# Nanobody substitutions against a saposin B-type protein

The target was a saposin B-type domain-containing protein from Ovalentaria.

Target sequence: FNPVCTLCMLFIKKLEALLPQNMTEDTIIKVMDEVCHLLPKSYKDQCDDFVEKYGAQIVEFLMSSAAPYTICSLLHLCLFEEKPAEGWSHVSYKQIWSFV

Starting nanobody, numbered sequentially like the target: DVQLVESGGGLVQAGGSLRLSCAASGFSFSISNMYWGRQAPGKGREWVSGIKVFRRKKAYASSVKGRFTISRDNAKNTLYLQMNNLKPEDTALYYCVKEKVPGGGFGFPNEDDYYWGQGTQVTVSS

Predicted structure:
């Protein structure tokens, strides 16, 4: 995985674990403010920049009922084949999500 | 159709206070970074204050720091500027400002990267 994809998957996985079932924009924003503190220290500065650049889109996707495990693909940060199309040999996004 | 409507301006004596409001519509206010700008007579537009969505970071121009307070109410889609200890040099048309894309930065380096309201006049007499 590239570094931005790895950061996105770590971030969204932590975010999913903290989100309540009935989300509002304000609750998502509050949880996102805490996620960067929960990541390994080596990601701290990258995480702050990531939230600044992609945070609004992540909120929009979650409010539109996008499944959290799809968000990094929807942001075009993780390029995974969900189905074989061009002879790619790939681990599915769901398999990678569970590994991370 | 982004709409930014400022209110709360007026005439006030030096040392006085005003609270500006900006009613926002046509976009998701709660996830947008918001700013106040102003334009004094015969001068260009000046960045005054900003409030970020994440971490609720607030920033102020040095000329207003300690006197002005930016705030927001996401439930009401409203941006505020509390202006205390007003000075004649604060006389200006005050604008509510929204960046078009995240990460526009402070200082308004390109005014076309922002949506601007019509402004509300603040006049501070000596």
């Amino acid at each position: 995985f590239n570094p931005v994809c790895t950061l996105c998957m770590l971030f969204i996985k932590k975010l999913e674990a903290l989100l309540p079932q009935n989300m509002t924009e304000d609750t998502i924003i509050k949880v996102m403010d805490e996620v960067c503190h929960l990541l390994p220290k080596s990601y701290k500065d990258q995480c702050d920049d990531f939230v600044e650049k992609y945070g609004a889109q992540i909120v929009e996707f979650l409010m539109s009922s996008a499944a959290p495990y799809t968000i990094c693909s929807l942001l075009h940060l993780c390029l995974f084949e969900e189905k074989p199309a061009e002879g790619w040999s790939h681990v599915s996004y769901k398999q990678i999500w569970s590994f991370v | 159709d982004v709409q930014l409507v400022e209110s709360g301006g007026g005439l006030v004596q030096a040392g006085g206070s005003l609270r500006l409001s900006c009613a926002a519509s046509g976009f998701s206010f709660s996830i947008s970074n918001m700013y106040w700008g102003r334009q004094a007579p015969g001068k260009g537009r000046e960045w005054v204050s900003g409030i970020k969505v994440f971490r609720r970071k607030k920033a102020y121009a040095s000329s207003v720091k300690g006197r002005f307070t930016i705030s927001r109410d996401n439930a009401k889609n409203t941006l505020y500027l509390q202006m205390n200890n007003l000075k004649p040099e604060d006389t200006a048309l005050y604008y509510c400002v929204k960046e078009k894309v995240p990460g526009g930065g402070f200082g308004f380096p390109n005014e076309d990267d922002y949506y601007w309201g019509q402004g509300t006049q603040v006049t501070v007499s000596s």

All structures and changes in binding described here were predicted by computation, not measured.

## CDR2 and the target's helical surface

The first variant, V53T, changed the binder's Val53, which rested against target Ile29. Per the model, it probably lowered affinity, so the starting design remained the current lead. No reliable pose emerged. Threonine is about the size of valine but swaps a methyl for a hydroxyl, which likely suited the nonpolar Ile29 poorly.

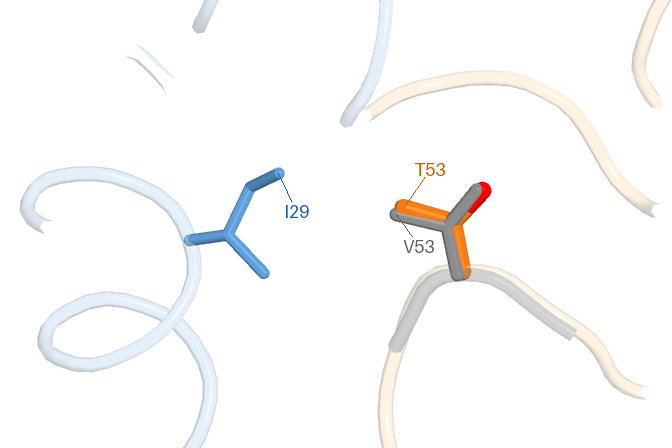
V53T beside target Ile29, with the old side chain in gray, the new one in orange and target residues in blue. These views use one predicted model apiece and draw its polar contacts as dashes; some don't hold up in repeat predictions, and the text doesn't count them.

R55W replaced a binder arginine that formed a salt bridge with target Asp48 and hydrogen bonds involving the backbone with Asp33. Predicted binding improved greatly, and this variant became the current lead. Trp55 kept the Asp33 bonds and packed against Asp33, Asp48 and Val51. Covering that surface with a broad ring apparently outweighed losing both the salt bridge and the hydrogen bonds from binder Ser30 to target Glu25 and binder Asn33 to target Glu52.

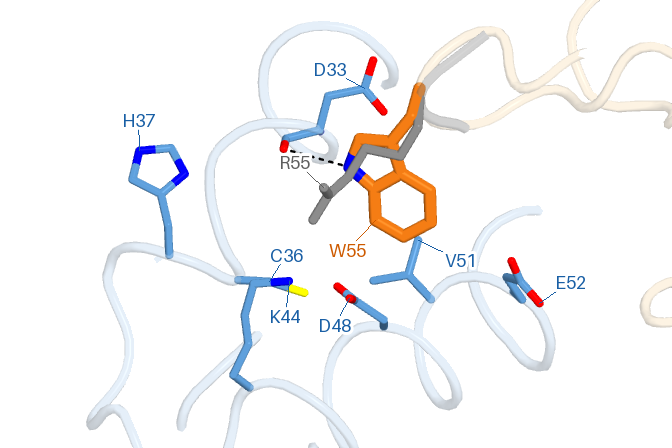
R55W near target Asp33, Asp48 and Val51.

S30G, K52N and W55Y came together, altering binder Ser30 against target Glu25, Lys52 in its salt bridge with target Glu52, and the new Trp55. The variant was predicted to be strongly affinity-lowering and was dropped. It had no dependable pose. The lost charge or the smaller ring may have mattered, but their effects could not be separated.

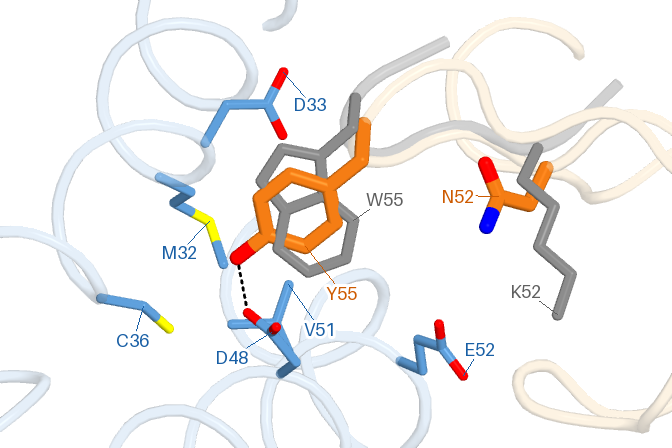
W55Y and K52N near target Asp33, Asp48, Val51 and Glu52.

## CDR1, CDR2 and CDR3 around target Ile29 and Val59

The next variant combined I31L, K58I and G104L. Binder Ile31 lay against target Ala56, Val59 and Glu60, while Lys58 and Gly104 made no lasting contact. It was expected to bind better and became the current lead.

Leu31 kept Val59 and Glu60, trading Ala56 for Glu25 and Ile29, and binder Phe54 gained Ala56 and Val59. Ser30 regained its hydrogen bond, while binder Ser28 and Asn74 lost theirs. Since Ile58 and Leu104 made no lasting contact either, better nonpolar packing around Leu31 was a plausible explanation, though not an isolated one.

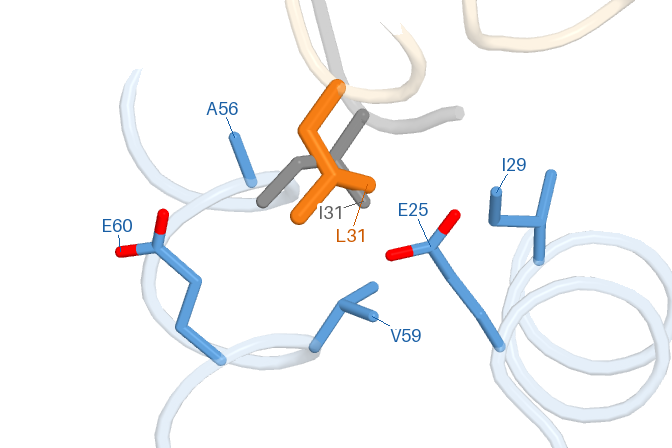
I31L among target Glu25, Ile29, Ala56, Val59 and Glu60.

F54M, R56Q and K57N followed. Binder Phe54 sat among target Ile29, Met32, Val51, Gly55, Ala56 and Val59; Arg56 lay near the like-charged target Lys30, and Lys57 grazed Glu52. For this binder, the combination was predicted to hinder binding severely, and it was discarded. No convincing pose was found. Flexible methionine may have filled the nonpolar patch less well than a ring, although two positive charges also disappeared.

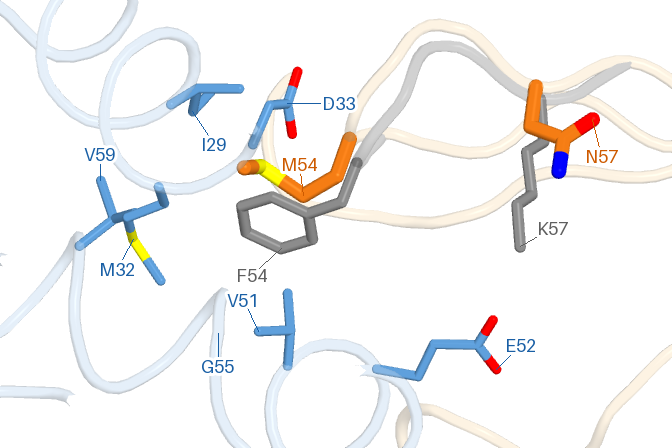
F54M and K57N, laid onto the earlier design's pose, near target Ile29, Met32, Val51 and Glu52.

S30P, F54L and P102I changed Phe54 again, along with binder Ser30, hydrogen-bonded to target Glu25, and Pro102, resting on target Lys53. The model suggested a steep fall in affinity, so the current lead stayed. The pose was again uncertain. Leucine offers less surface than phenylalanine, and moving prolines into or out of loops could also have reshaped them.

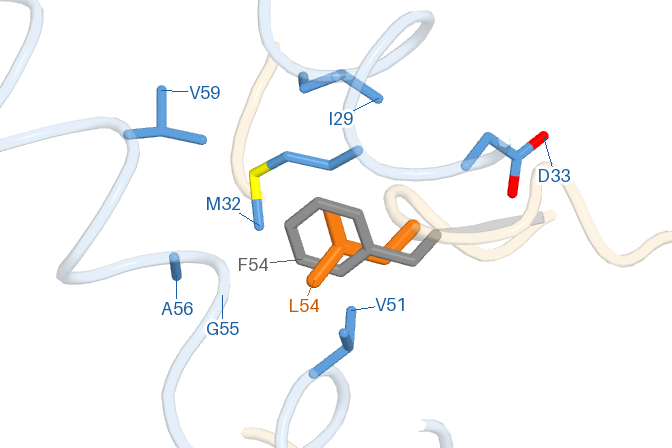
F54L near target Ile29, Met32, Val51 and Val59.

R56I, P102I and G103T altered binder Arg56 near target Lys30, Pro102 on Lys53, and Gly103, which brushed Glu52 and Lys53. Computed binding was much weaker, and none was kept. Ile56 had no lasting contact, and Ile102 and Thr103 only skimmed the target, although Leu104 now packed against Glu52. Any relief of charge repulsion was insufficient, perhaps because the CDR3 turn depended on proline and glycine.

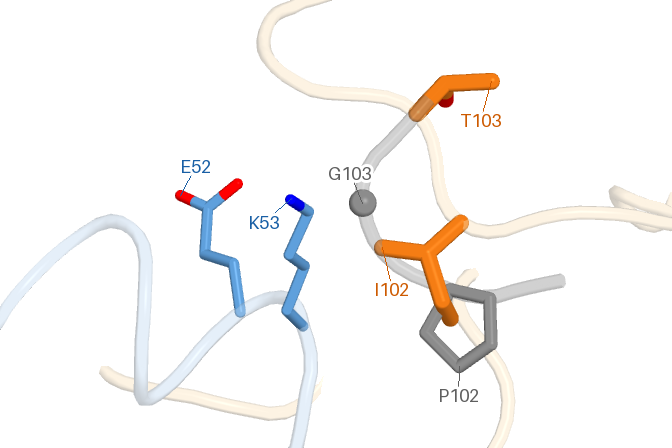
P102I and G103T beside target Glu52 and Lys53.

L31W enlarged the binder leucine that touched target Glu25, Ile29, Val59 and Glu60. It was classed as strongly affinity-lowering in the prediction and was set aside. With no trustworthy pose, crowding by the bulky ring could only be inferred.

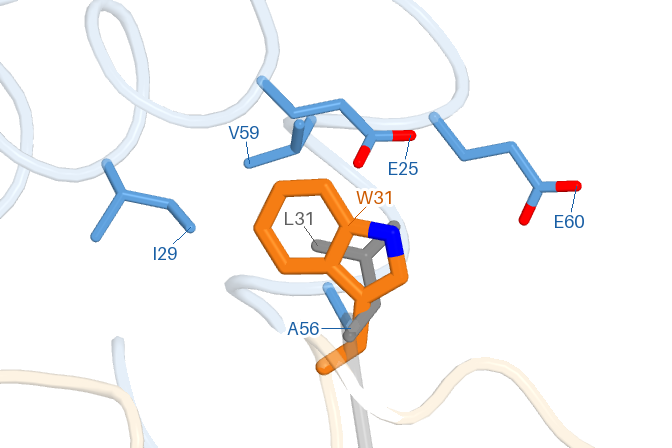
L31W among target Glu25, Ile29, Val59 and Glu60.

## The acidic residues Glu25, Glu52 and Glu60

S28L, S30G and F106W were made together. Binder Ser28 grazed target Glu25 and Glu60, Ser30 hydrogen-bonded to Glu25, and Phe106 had no lasting contact. The variant was expected to come out ahead and became the current lead.

Leu28 packed against Glu60, Gly30 lightly touched Glu25 and Ile29, and Trp106 still had no lasting contact. The Ser30 hydrogen bond was evidently dispensable here. Leucine against the carbon portion of glutamate may have helped, but no substitution could be credited alone.

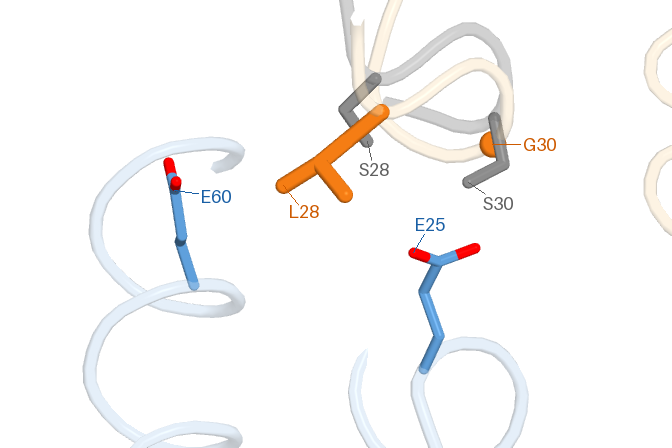
S28L and S30G near target Glu25 and Glu60.

K52T removed the binder lysine paired with target Glu52. This was predicted to hinder binding and was not retained. Short, neutral Thr52 made no sustained contact, suggesting that this salt bridge was useful.

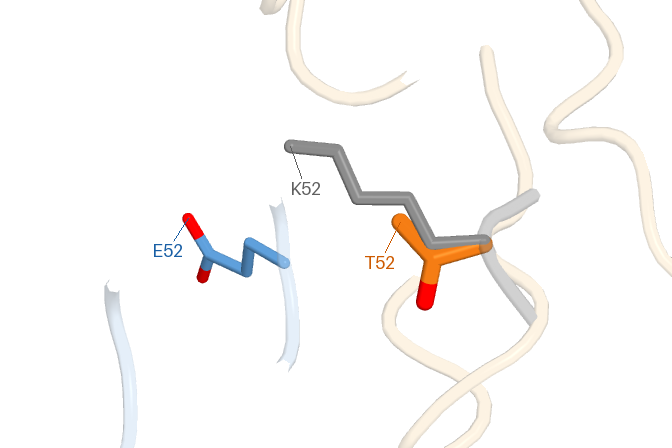
K52T opposite target Glu52.

G30S, L31I and W55R restored three starting residues. Binder Gly30 had brushed target Glu25 and Ile29, Leu31 had touched both plus Val59 and Glu60, and Trp55 had covered Asp33, Asp48, Val51 and now Glu52. Per the model, affinity probably dropped sharply, so the current lead stood.

Ser30 recovered its hydrogen bond and Arg55 its Asp48 salt bridge, but the ring's packing vanished, and Ile31 gave up Glu25 and Ile29 for Ala56. Given the earlier result for R55W alone, losing tryptophan likely explained much of the decline.

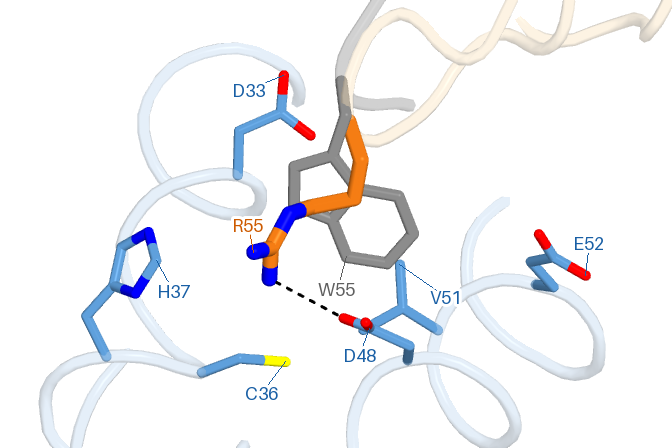
W55R near target Asp33, Asp48, Val51 and Glu52.

L31F put a ring where binder Leu31 met target Glu25, Ile29, Val59 and Glu60. Predicted binding weakened greatly, and leucine stayed. As with tryptophan, no reliable pose resulted, consistent with a site shaped for a medium aliphatic side chain.

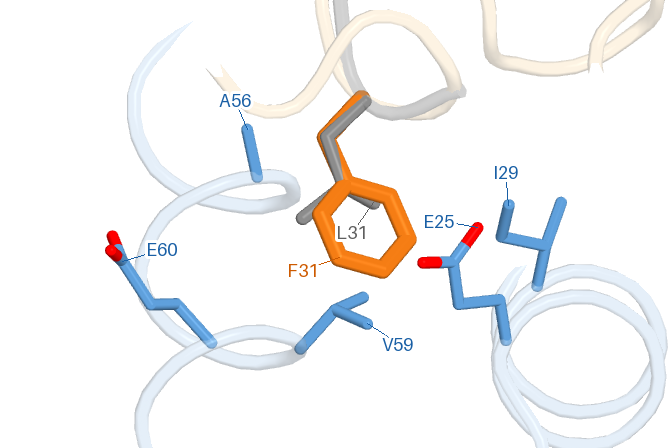
L31F among target Glu25, Ile29, Val59 and Glu60.

L28R, L31I and W55R replaced binder Leu28 on target Glu60, Leu31 between Ile29 and Val59, and Trp55 over Asp33 and Val51. The variant was predicted to be heavily affinity-lowering and was dropped. Arg28 paired with Glu25 and Arg55 with Asp48, while Ile31 touched Ala56 instead of Ile29. Two added salt bridges apparently could not replace the lost packing.

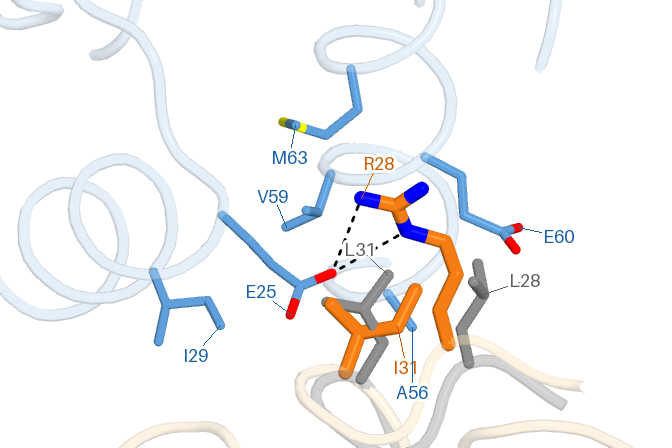
L31I and L28R near target Glu25, Ile29, Ala56, Val59 and Glu60.

P102R changed a binder proline that by now only skimmed target Glu52 and Lys53. It was expected to fall behind the current lead in binding and was not adopted. Arg102 packed against Ala56 and formed a salt bridge with Glu60, so the contacts did not explain the result. Proline may have been holding the loop in shape.

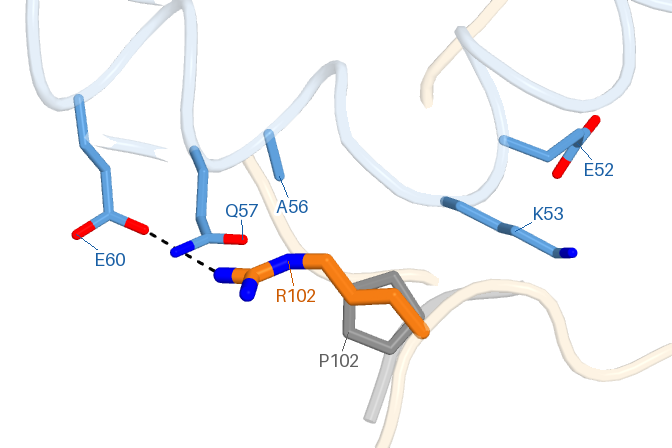
P102R near target Glu52, Lys53, Ala56 and Glu60.

## The loops around target Val51 and Glu52

K52N, F54V and G103R altered binder Lys52, paired with target Glu52; Phe54, in the nonpolar patch; and Gly103, now joined to Glu52 by a backbone-to-backbone hydrogen bond. For this binder, they were predicted to hinder binding greatly and were discarded. No credible pose remained. Losing the charge, the ring or glycine's backbone freedom could each have contributed.

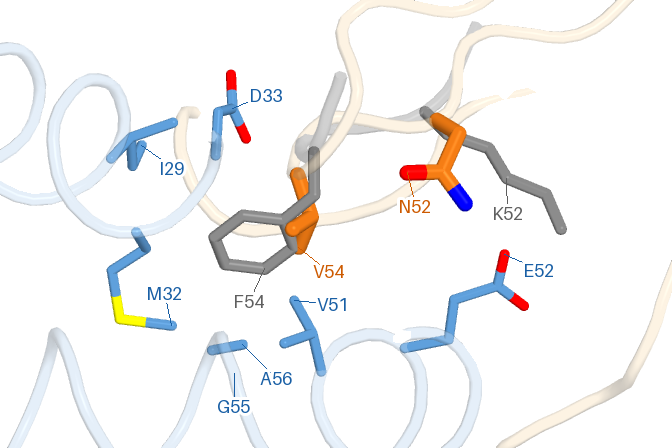
F54V and K52N, laid onto the earlier design's pose, near target Ile29, Met32, Val51 and Glu52.

L28S, G30S and W55K changed binder Leu28 on target Glu60, Gly30 beside Glu25, and Trp55 across Asp33, Asp48, Val51 and Glu52. The model indicated lower affinity, leaving the current lead in place. Ser28 barely reached the target, though Ser30 bonded to Glu25. Lys55 kept a backbone bond to Asp33 and paired with Asp48, but approached the positive target Lys44, and binder Lys57 lost a salt bridge to Glu52. Reduced packing and charge repulsion probably both counted.

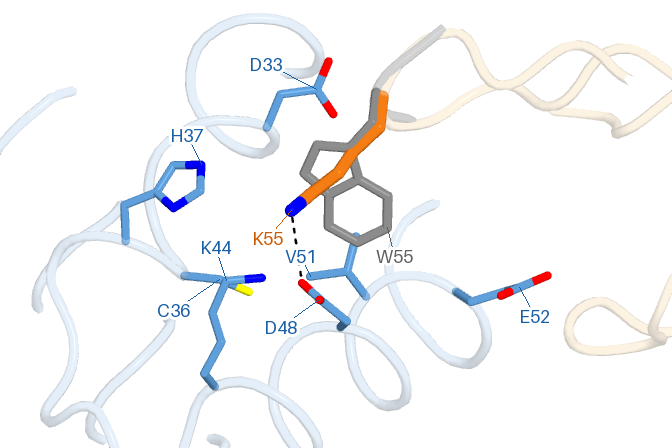
W55K near target Asp33, Lys44, Asp48 and Val51.

## What the target wants from a binder

The best design carried S28L, S30G, I31L, R55W, K58I, G104L and F106W. It was predicted to bind far better than the start, with a confidently modelled interface.

Final sequence: DVQLVESGGGLVQAGGSLRLSCAASGFLFGLSNMYWGRQAPGKGREWVSGIKVFWRKIAYASSVKGRFTISRDNAKNTLYLQMNNLKPEDTALYYCVKEKVPGLGWGFPNEDDYYWGQGTQVTVSS

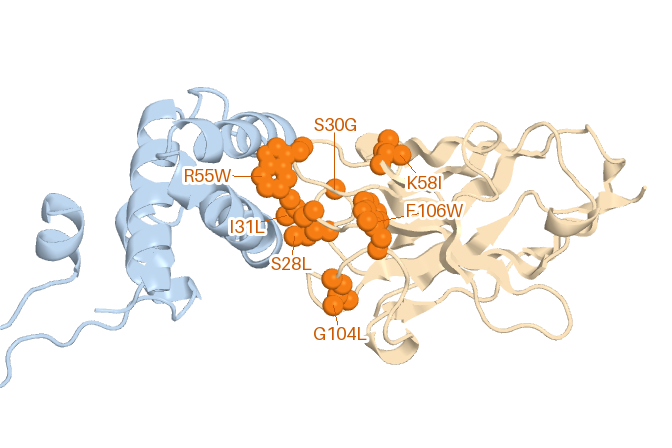
The final complex, with the target in pale blue, the binder in pale orange and side chains differing from the start as orange spheres.

The predictions favored a nonpolar core centered on CDR2: Val53 against target Ile29, Phe54 in the patch around Met32, Val51 and Val59, and Trp55 across Asp33 and Asp48. Support for Phe54 was less direct, since it was never changed alone. In CDR1, they favored a medium aliphatic residue at 31, with Leu28 and Gly30 accepted as part of a group. Target Glu52 was best met by positive Lys52, with Lys57 and the Gly103 backbone also engaging it, and Pro102 appeared worth keeping.

The predictions argued against aromatic rings at binder position 31, a polar residue at 53, shrinking Phe54 or neutralizing Lys52. Although this surface was rich in acidic residues, they also disfavored trading the tryptophan at 55 or the proline at 102 for a salt bridge.